Nanobody edits against a DUF2750 domain-containing protein

The target was a DUF2750 domain-containing protein from Pseudomonadota.

Target sequence: MSNSLSPKEINDVLALDADDRYDYLVAQVVQQKKIWSLHSERGWVMVSTDQEECLPIWPDEAFATPWITEDWSDCKPVAIKLEDWIKRWLPGMQGDGIAIAVFPGNGEDGMVVDPEELRASLVEAMTAG

Starting nanobody sequence: EVQLQASGGGLVQAGGSLRLSCAASGSFVSILIAAWYRQSPGKERELVAKSRYGIITYADSVKGRFTISNDAAKNTVDLQMNSLKPEDTAVYYCNAVVQLEYSFGDFRISVWGQGTQVTVSS

Structure prediction before any mutation:
């Protein structure tokens, strides 16, 4: 598999705290036009944090892949196009009350936001460029 | 929201039996994976028994003594523990992966129950 991120770059990004990983994800998603999560024929993976059911997302396949272990071994990283994310995913998840866990890393939770909050961040980043 | 409640722990003499029960509640379609783990003070949490898509595995230390079973009608996952030893003393935790069905799509989530203490005296 071709990976545009070097091991050093991956380690540097994983060392960021949750706020910085959030900002990194927003920038990468706007640039790459893709968001990554985990999927199998049985559906998408969710995580539970403090009574919230969350969809985890990552800015690159390389960051999602380590989460495919044990109970999730039947899953694969799947890219969602940014256009589809904004037009269909965010409104759909908002309607179902699904929160988003942004860039979990190294066994740590990412920031948990609602879909409207992430939409605002993405739109702001898109219009600034 | 899906929740798991573990119960059935207690104090028992060596050679005795206990039955732990893990009750799942909330909106979900089915339990896909069910497991019991245990943790003794100062040790890592370890797998005791798991039913993963119908395939059952046990830790070597409990084979032949413990039995995991799933009751879909009651949404419970039970652990029957026989021939208990002092080494089985631990906090026992249930974990389940359940199938969710939202209007937007199909999802799976892993949920943990609160621990239940099992103490086996000699």
């Amino acid at each position: 598999m071709s990976n545009s991120l070097s091991p050093k770059e991956i380690n540097d990004v994983l060392a960021l705290d949750a706020d910085d990983r959030y900002d990194y994800l927003v920038a990468q998603v706007v640039q790459q036009k893709k968001i990554w999560s985990l999927h199998s024929e049985r559906g998408w993976v969710m995580v539970s944090t403090d009574q919230e059911e969350c969809l985890p997302i990552w800015p690159d396949e390389a960051f999602a892949t380590p989460w495919i272990t044990e109970d999730w071994s039947d899953c694969k990283p799947v890219a969602i196009k940014l256009e589809d994310w904004i037009k269909r995913w965010l409104p759909g998840m908002q309607g179902d009350g699904i929160a988003i866990a942004v860039f979990p890393g190294n066994g740590e939770d990412g920031m948990v936001v609602d879909p409207e909050e992430l939409r605002a961040s993405l739109v702001e980043a898109m219009t600034a460029g | 929201e899906v929740q798991l409640q573990a119960s059935g722990g207690g104090l028992v003499q060596a050679g005795g039996s206990l039955r732990l029960s893990c009750a799942a509640s909330g909106s979900f379609v089915s339990i896909l994976i069910a497991a019991w783990y245990r943790q003794s003070p100062g040790k890592e949490r370890e797998l005791v028994a798991k039913s993963r898509y119908g395939i059952i595995t046990y830790a070597d230390s409990v084979k032949g003594r413990f039995t995991i079973s799933n009751d879909a009608a009651k949404n419970t996952v039970d652990l029957q523990m026989n021939s208990l030893k002092p080494e089985d003393t631990a906090v026992y935790y249930c974990n389940a992966v359940v199938q969710l069905e939202y209007s937007f799509g199909d999802f799976r989530i892993s949920v943990w129950g609160q621990g239940t203490q099992v103490t086996v005296s000699s």

Nothing here was measured; every structure and outcome is a computed prediction.

1. The first mutant carried Ser103→Thr in the binder's CDR3, where the serine's backbone hydrogen-bonded to target Asp96. Predicted binding was essentially unchanged, and serine stayed. Threonine made the same bond, which probably depended little on the side chain.

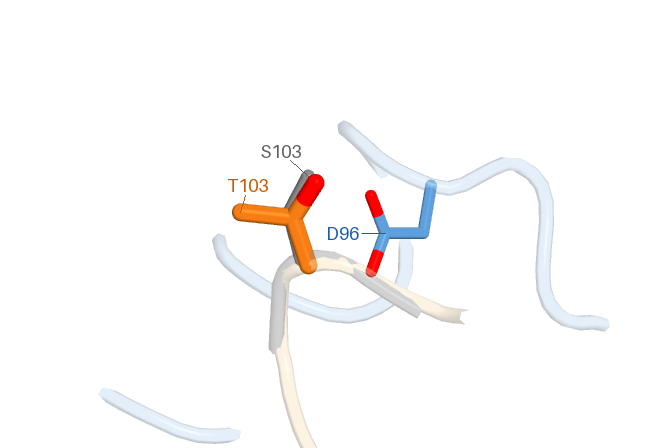
Ser103→Thr beside target Asp96, with the old side chain in gray, the new one in orange and target residues in blue. Only one of the repeated predictions is pictured each time, with dashes for its possible hydrogen bonds; a bond that most other predictions lack is treated as absent in the text.

2. Leu100→His changed a CDR3 residue that only grazed target Met46 and Glu53. Predicted binding was much weaker than for the parent sequence, and the edit was dropped. The mutant could not be placed reliably on the target, so no contacts explain the loss. Leucine may have helped to shape the loop.

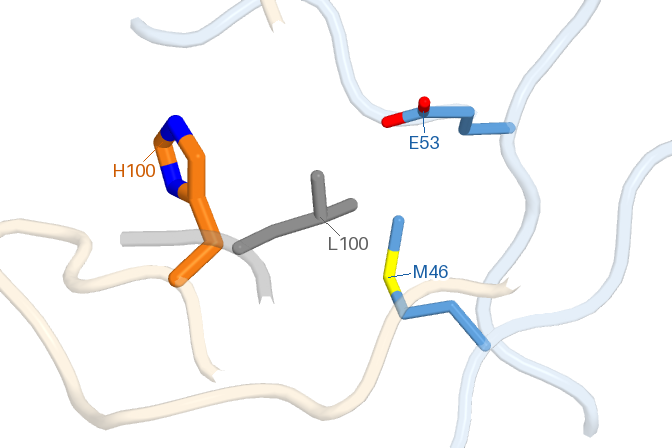
Leu100→His with target Met46 and Glu53.

3. Gln99→Thr shortened a CDR3 side chain that hydrogen-bonded to the backbone of target Arg42. The edit was predicted to diminish binding and was not kept. Threonine made no lasting contact with the target, probably for lack of reach. New contacts elsewhere, including binder Leu32 against target Arg42 and binder Tyr53 against target Asp74, apparently did not compensate.

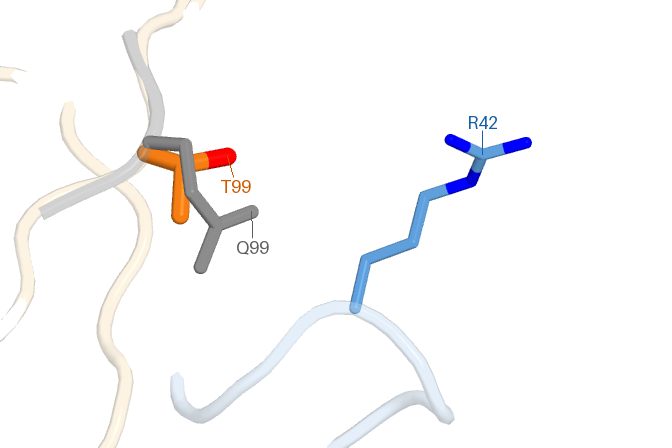
Gln99→Thr with target Arg42.

4. Ser110→Thr added a methyl group to a CDR3 residue lying loosely against target Met46, Ser48 and Trp72. Predicted binding was weaker, so serine remained. Threonine's own contacts were just as faint, but binder Val97 and Arg108 both came away from target Trp72, and Arg108 traded target Arg42 for Val45. The branched side chain may have disturbed its neighbours' packing.

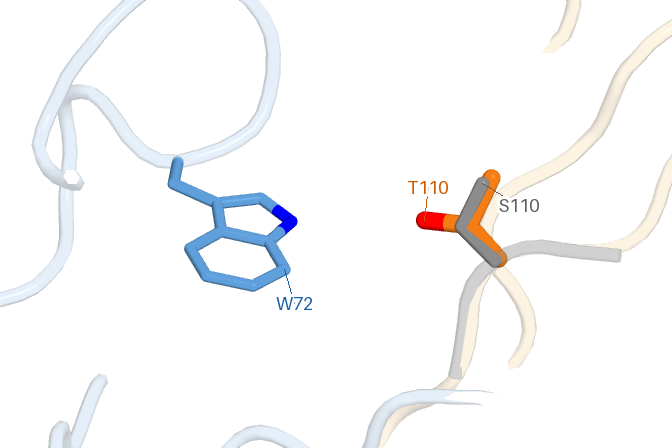
Ser110→Thr with target Trp72.

5. Arg108→Tyr replaced a CDR3 arginine that hydrogen-bonded to target Ser40, lay against Arg42 and Trp72, and formed a salt bridge with Asp74. Its backbone also paired with those of target Trp44 and Met46. Predicted binding held level, and the parent sequence stood. Tyrosine kept all of these but the salt bridge and added packing against target Ser40, Gly43 and Val45. Elsewhere, binder Gln99 lost its bond to target Arg42, so gains and losses may have cancelled.

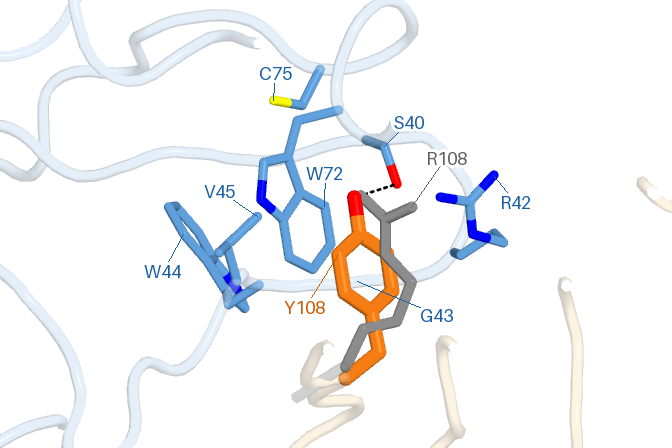
Arg108→Tyr among target Ser40, Arg42, Gly43, Trp44, Val45 and Trp72.

6. Arg108→Pro altered the same arginine, with its side-chain contacts and its backbone bonds to target Trp44 and Met46. This edit was predicted to diminish binding greatly and was discarded. No dependable model of the complex emerged. Proline lacks an amide hydrogen and restricts the main chain, so it probably could not sustain the strand-like pairing.

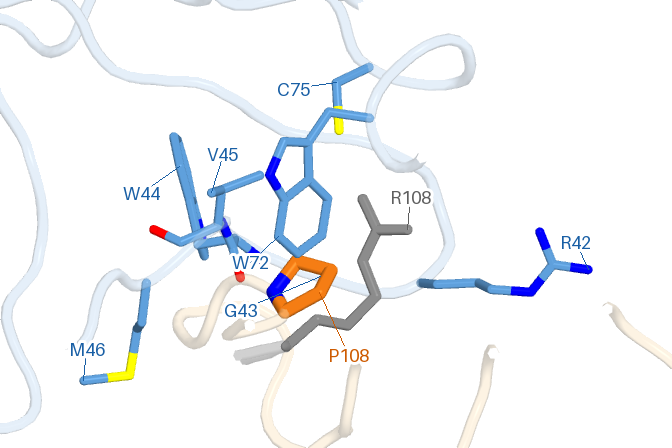
Arg108→Pro laid onto the parent sequence's pose, near target Arg42, Trp44, Met46 and Trp72.

7. Tyr102→Phe removed the hydroxyl from a CDR3 residue that hydrogen-bonded to target Glu53 and rested against Met46, Asp96 and Ile98. Predicted binding was about the same, and tyrosine was retained. Phenylalanine preserved the packing without the bond, while binder Ser103 gained a hydrogen bond to target Asp96. The ring seemed to matter more than the hydroxyl.

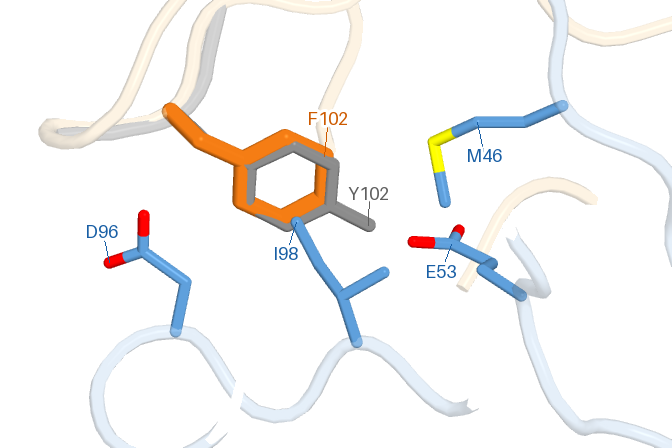
Tyr102→Phe with target Met46, Glu53, Asp96 and Ile98.

8. Asp106→Leu exchanged an acid for a hydrophobic residue in CDR3, where aspartate met the target through backbone pairing with Trp44. Predicted binding was stronger, and this mutant became the parent sequence. The pairing persisted, binder Leu32 settled against target Arg42, and binder Ser103 added a hydrogen bond to target Asp96. Leucine itself gained no contact, so the cause is uncertain. Removing a negative charge near target Glu41 may have eased repulsion or the cost of shedding water.

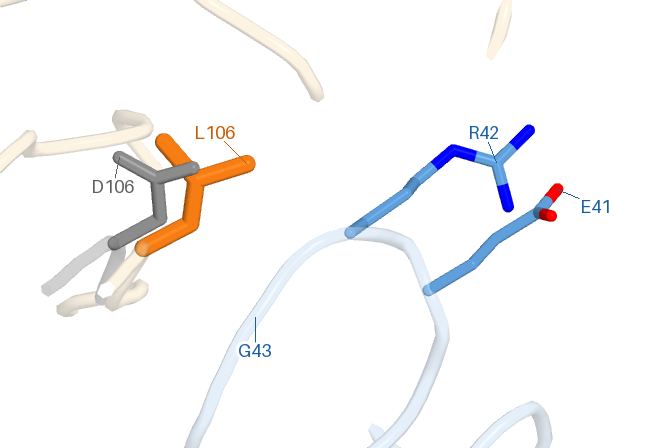
Asp106→Leu with target Glu41, Arg42 and Gly43.

9. Tyr102→Phe was tried with Leu106 in place, the tyrosine still bonding to target Glu53 and touching Met46, Asp96 and Ile98. There was no appreciable change in predicted binding, and the edit was not adopted. Only the bond to Glu53 disappeared, suggesting that water could serve that carboxylate about as well.

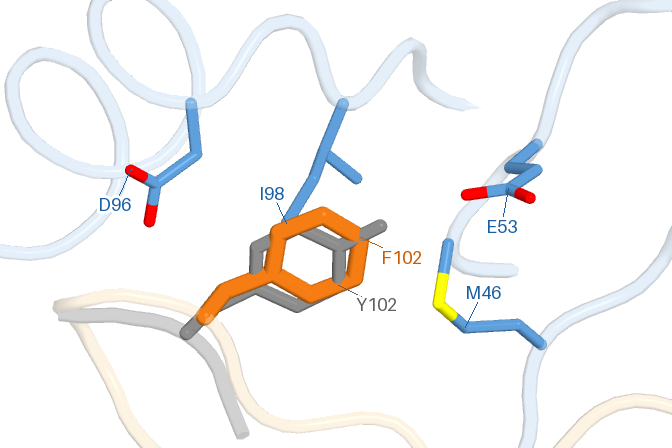
Tyr102→Phe beside target Met46, Glu53, Asp96 and Ile98.

10. Ser103→Pro replaced the CDR3 serine that now bonded to target Asp96 through both backbone and side chain. Predicted binding stayed comparable, leaving the parent sequence as it was. Proline gave up those bonds and rested against Asp96 instead, while binder Leu106 came into contact with target Arg42 and Gly43. The added packing or a stiffer loop may have offset the loss.

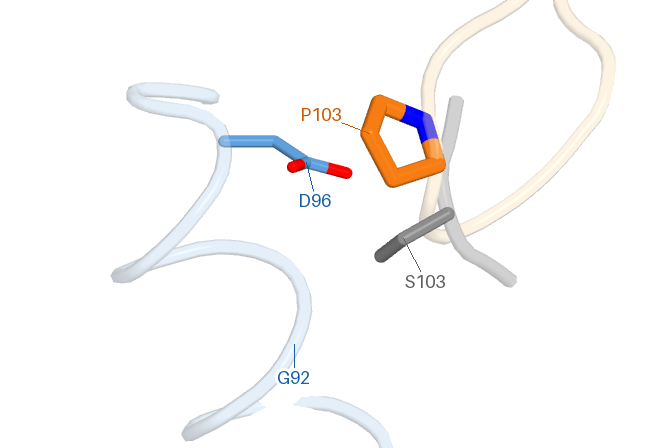
Ser103→Pro with target Gly92 and Asp96.

11. Tyr102→Ile put a branched aliphatic side chain where the tyrosine touched target Met46, Asp96 and Ile98 and bonded to Glu53. The mutant had weaker predicted binding and was set aside. Isoleucine still reached Asp96 and Ile98, but neither Met46 nor Glu53. Since phenylalanine had done without the Glu53 bond, the missing ring and its contact with Met46 were the likelier cause.

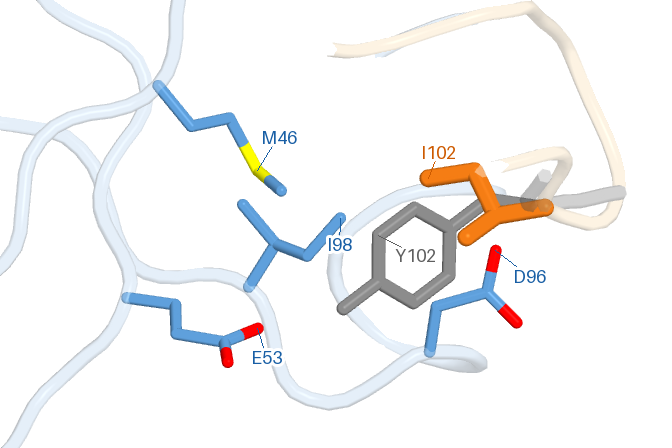
Tyr102→Ile with target Met46, Glu53, Asp96 and Ile98.

12. Phe104→Leu reduced the size of a CDR3 residue lying against Trp89, Gly92 and Met93 on a target helix, and against nearby Ile98. The edit was predicted to boost binding and joined Leu106 in the parent sequence. Leucine touched target Arg88, Trp89 and Gly92, leaving Met93 and Ile98. It may have fitted the helix surface more comfortably than the rigid ring.

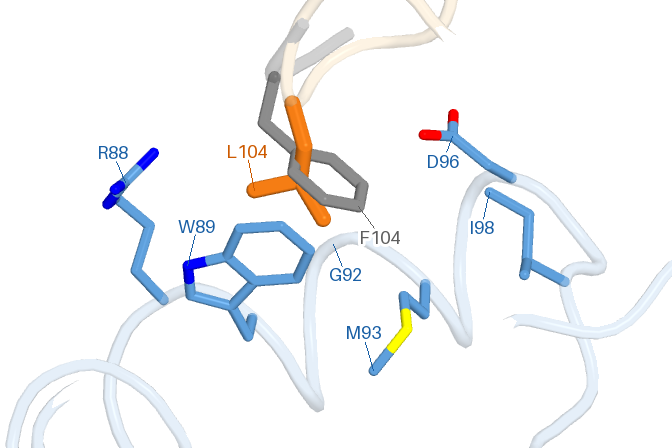
Phe104→Leu among target Arg88, Trp89, Gly92, Met93 and Ile98.

13. Tyr102→Phe was next made alongside Leu104 and Leu106, with the tyrosine's contacts to target Met46, Glu53, Asp96 and Ile98 as before. Predicted binding scarcely moved, and tyrosine stayed. Phenylalanine again kept the packing and lost the Glu53 bond, so the hydroxyl appeared dispensable in each background.

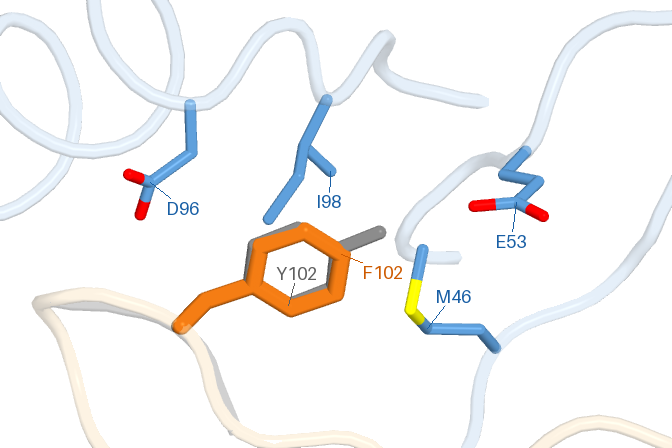
Tyr102→Phe near target Met46, Glu53, Asp96 and Ile98.

14. Leu106→Pro changed the CDR3 leucine whose backbone paired with target Trp44. Predicted binding was weaker, and leucine was kept. Proline preserved that bond and touched target Gly43, but binder Leu32 left target Arg42, binder Leu104 left target Gly92, and binder Arg108 lost a bond to the Gly43 backbone. Proline's constraint probably shifted the loop, outweighing any benefit of being uncharged.

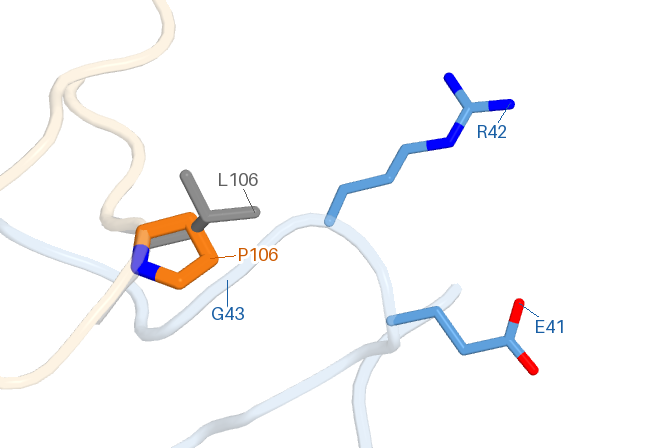
Leu106→Pro with target Glu41, Arg42 and Gly43.

15. Phe107→Leu replaced a CDR3 ring that sat among target Trp44, Met46, Trp89 and Ile98. It was predicted to diminish binding sharply and was not carried forward. Leucine reached only Met46, while binder Tyr102 lost contact with that methionine and binder Leu104 with target Arg88 and Gly92. The ring likely filled a hydrophobic pocket between strand and helix and held the surrounding loop in place.

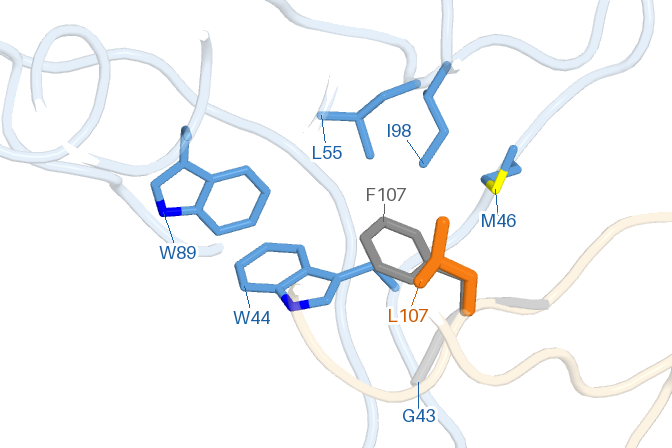
Phe107→Leu among target Trp44, Met46, Leu55, Trp89 and Ile98.

16. Tyr53→Trp enlarged a CDR2 residue that leaned on target Arg42. Predicted binding was similar to that of the parent sequence, which was retained. Tryptophan additionally touched target Asp74, and binder Arg52 exchanged its hydrogen bond to target Ser73 for a salt bridge with Glu70. These shifts along the target's polar loops seemed to balance out.

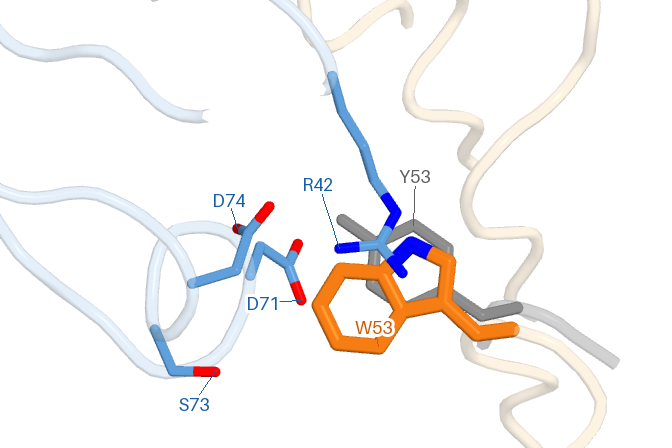
Tyr53→Trp with target Arg42, Asp71, Ser73 and Asp74.

17. Arg108→Met removed the charge from the CDR3 residue that bridged to target Asp74, hydrogen-bonded to Ser40 and the Gly43 backbone, and lay against Arg42 and Trp72. The edit was predicted to boost binding and was kept. Methionine lost the polar side-chain bonds but nestled against target Arg42, Gly43 and Trp72, with the backbone pairing to Trp44 and Met46 intact. Binder Arg52 also gained a bond to the backbone of target Asp71. A flexible, neutral chain may have been cheaper to bury than arginine and easier to fit than tyrosine, although tyrosine was tried in an earlier parent sequence.

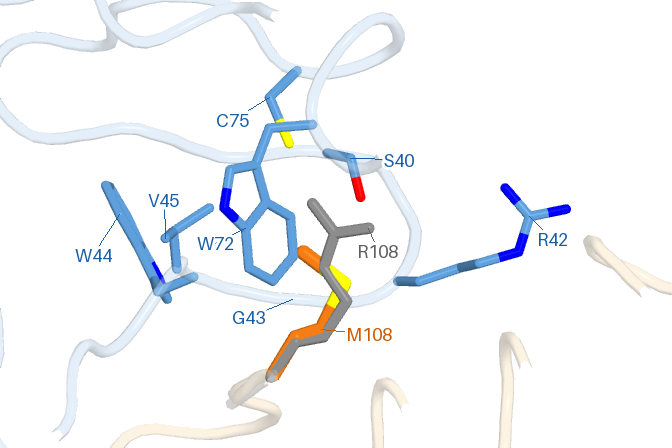
Arg108→Met among target Ser40, Arg42, Gly43, Trp44 and Trp72.

The best design combined Phe104→Leu, Asp106→Leu and Arg108→Met. Its predicted binding was much stronger than the starting nanobody's, and its interface was modelled with confidence.

Final sequence: EVQLQASGGGLVQAGGSLRLSCAASGSFVSILIAAWYRQSPGKERELVAKSRYGIITYADSVKGRFTISNDAAKNTVDLQMNSLKPEDTAVYYCNAVVQLEYSLGLFMISVWGQGTQVTVSS

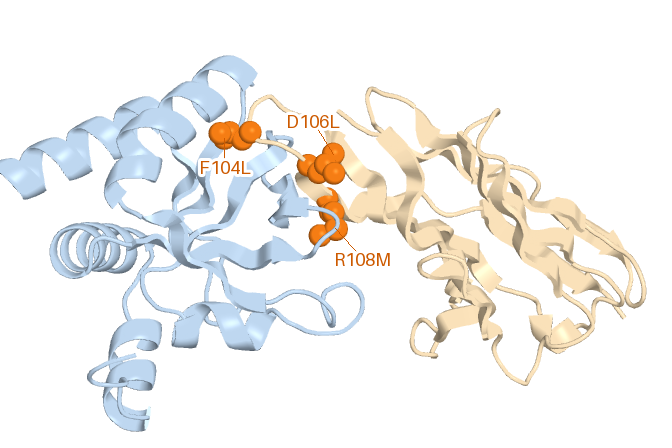
The whole final complex, with the target in pale blue, the binder in pale orange and side chains that differ from the start as orange spheres.

The predictions favored a largely hydrophobic CDR3 whose backbone, at positions 106 and 108, paired with the target strand bearing Trp44 and Met46. On the binder, they favored phenylalanine at 107, either tyrosine or phenylalanine at 102, leucine at 104 against the helix, leucine at 106 and methionine at 108. Binder Gln99, Leu100 and Ser110 each fared better than the single alternative tried, whereas positions 53 and 103 tolerated change. In the final model, binder Ile109 covered target Met46, Val47 and Ser48, and binder Lys50 and Arg52 formed salt bridges with the target's acidic loop around Asp71, though no edit tested these residues.

The predictions argued against proline at binder positions 106 and 108, smaller aliphatic replacements for the rings at 102 and 107, histidine at 100, and threonine at 99 or 110.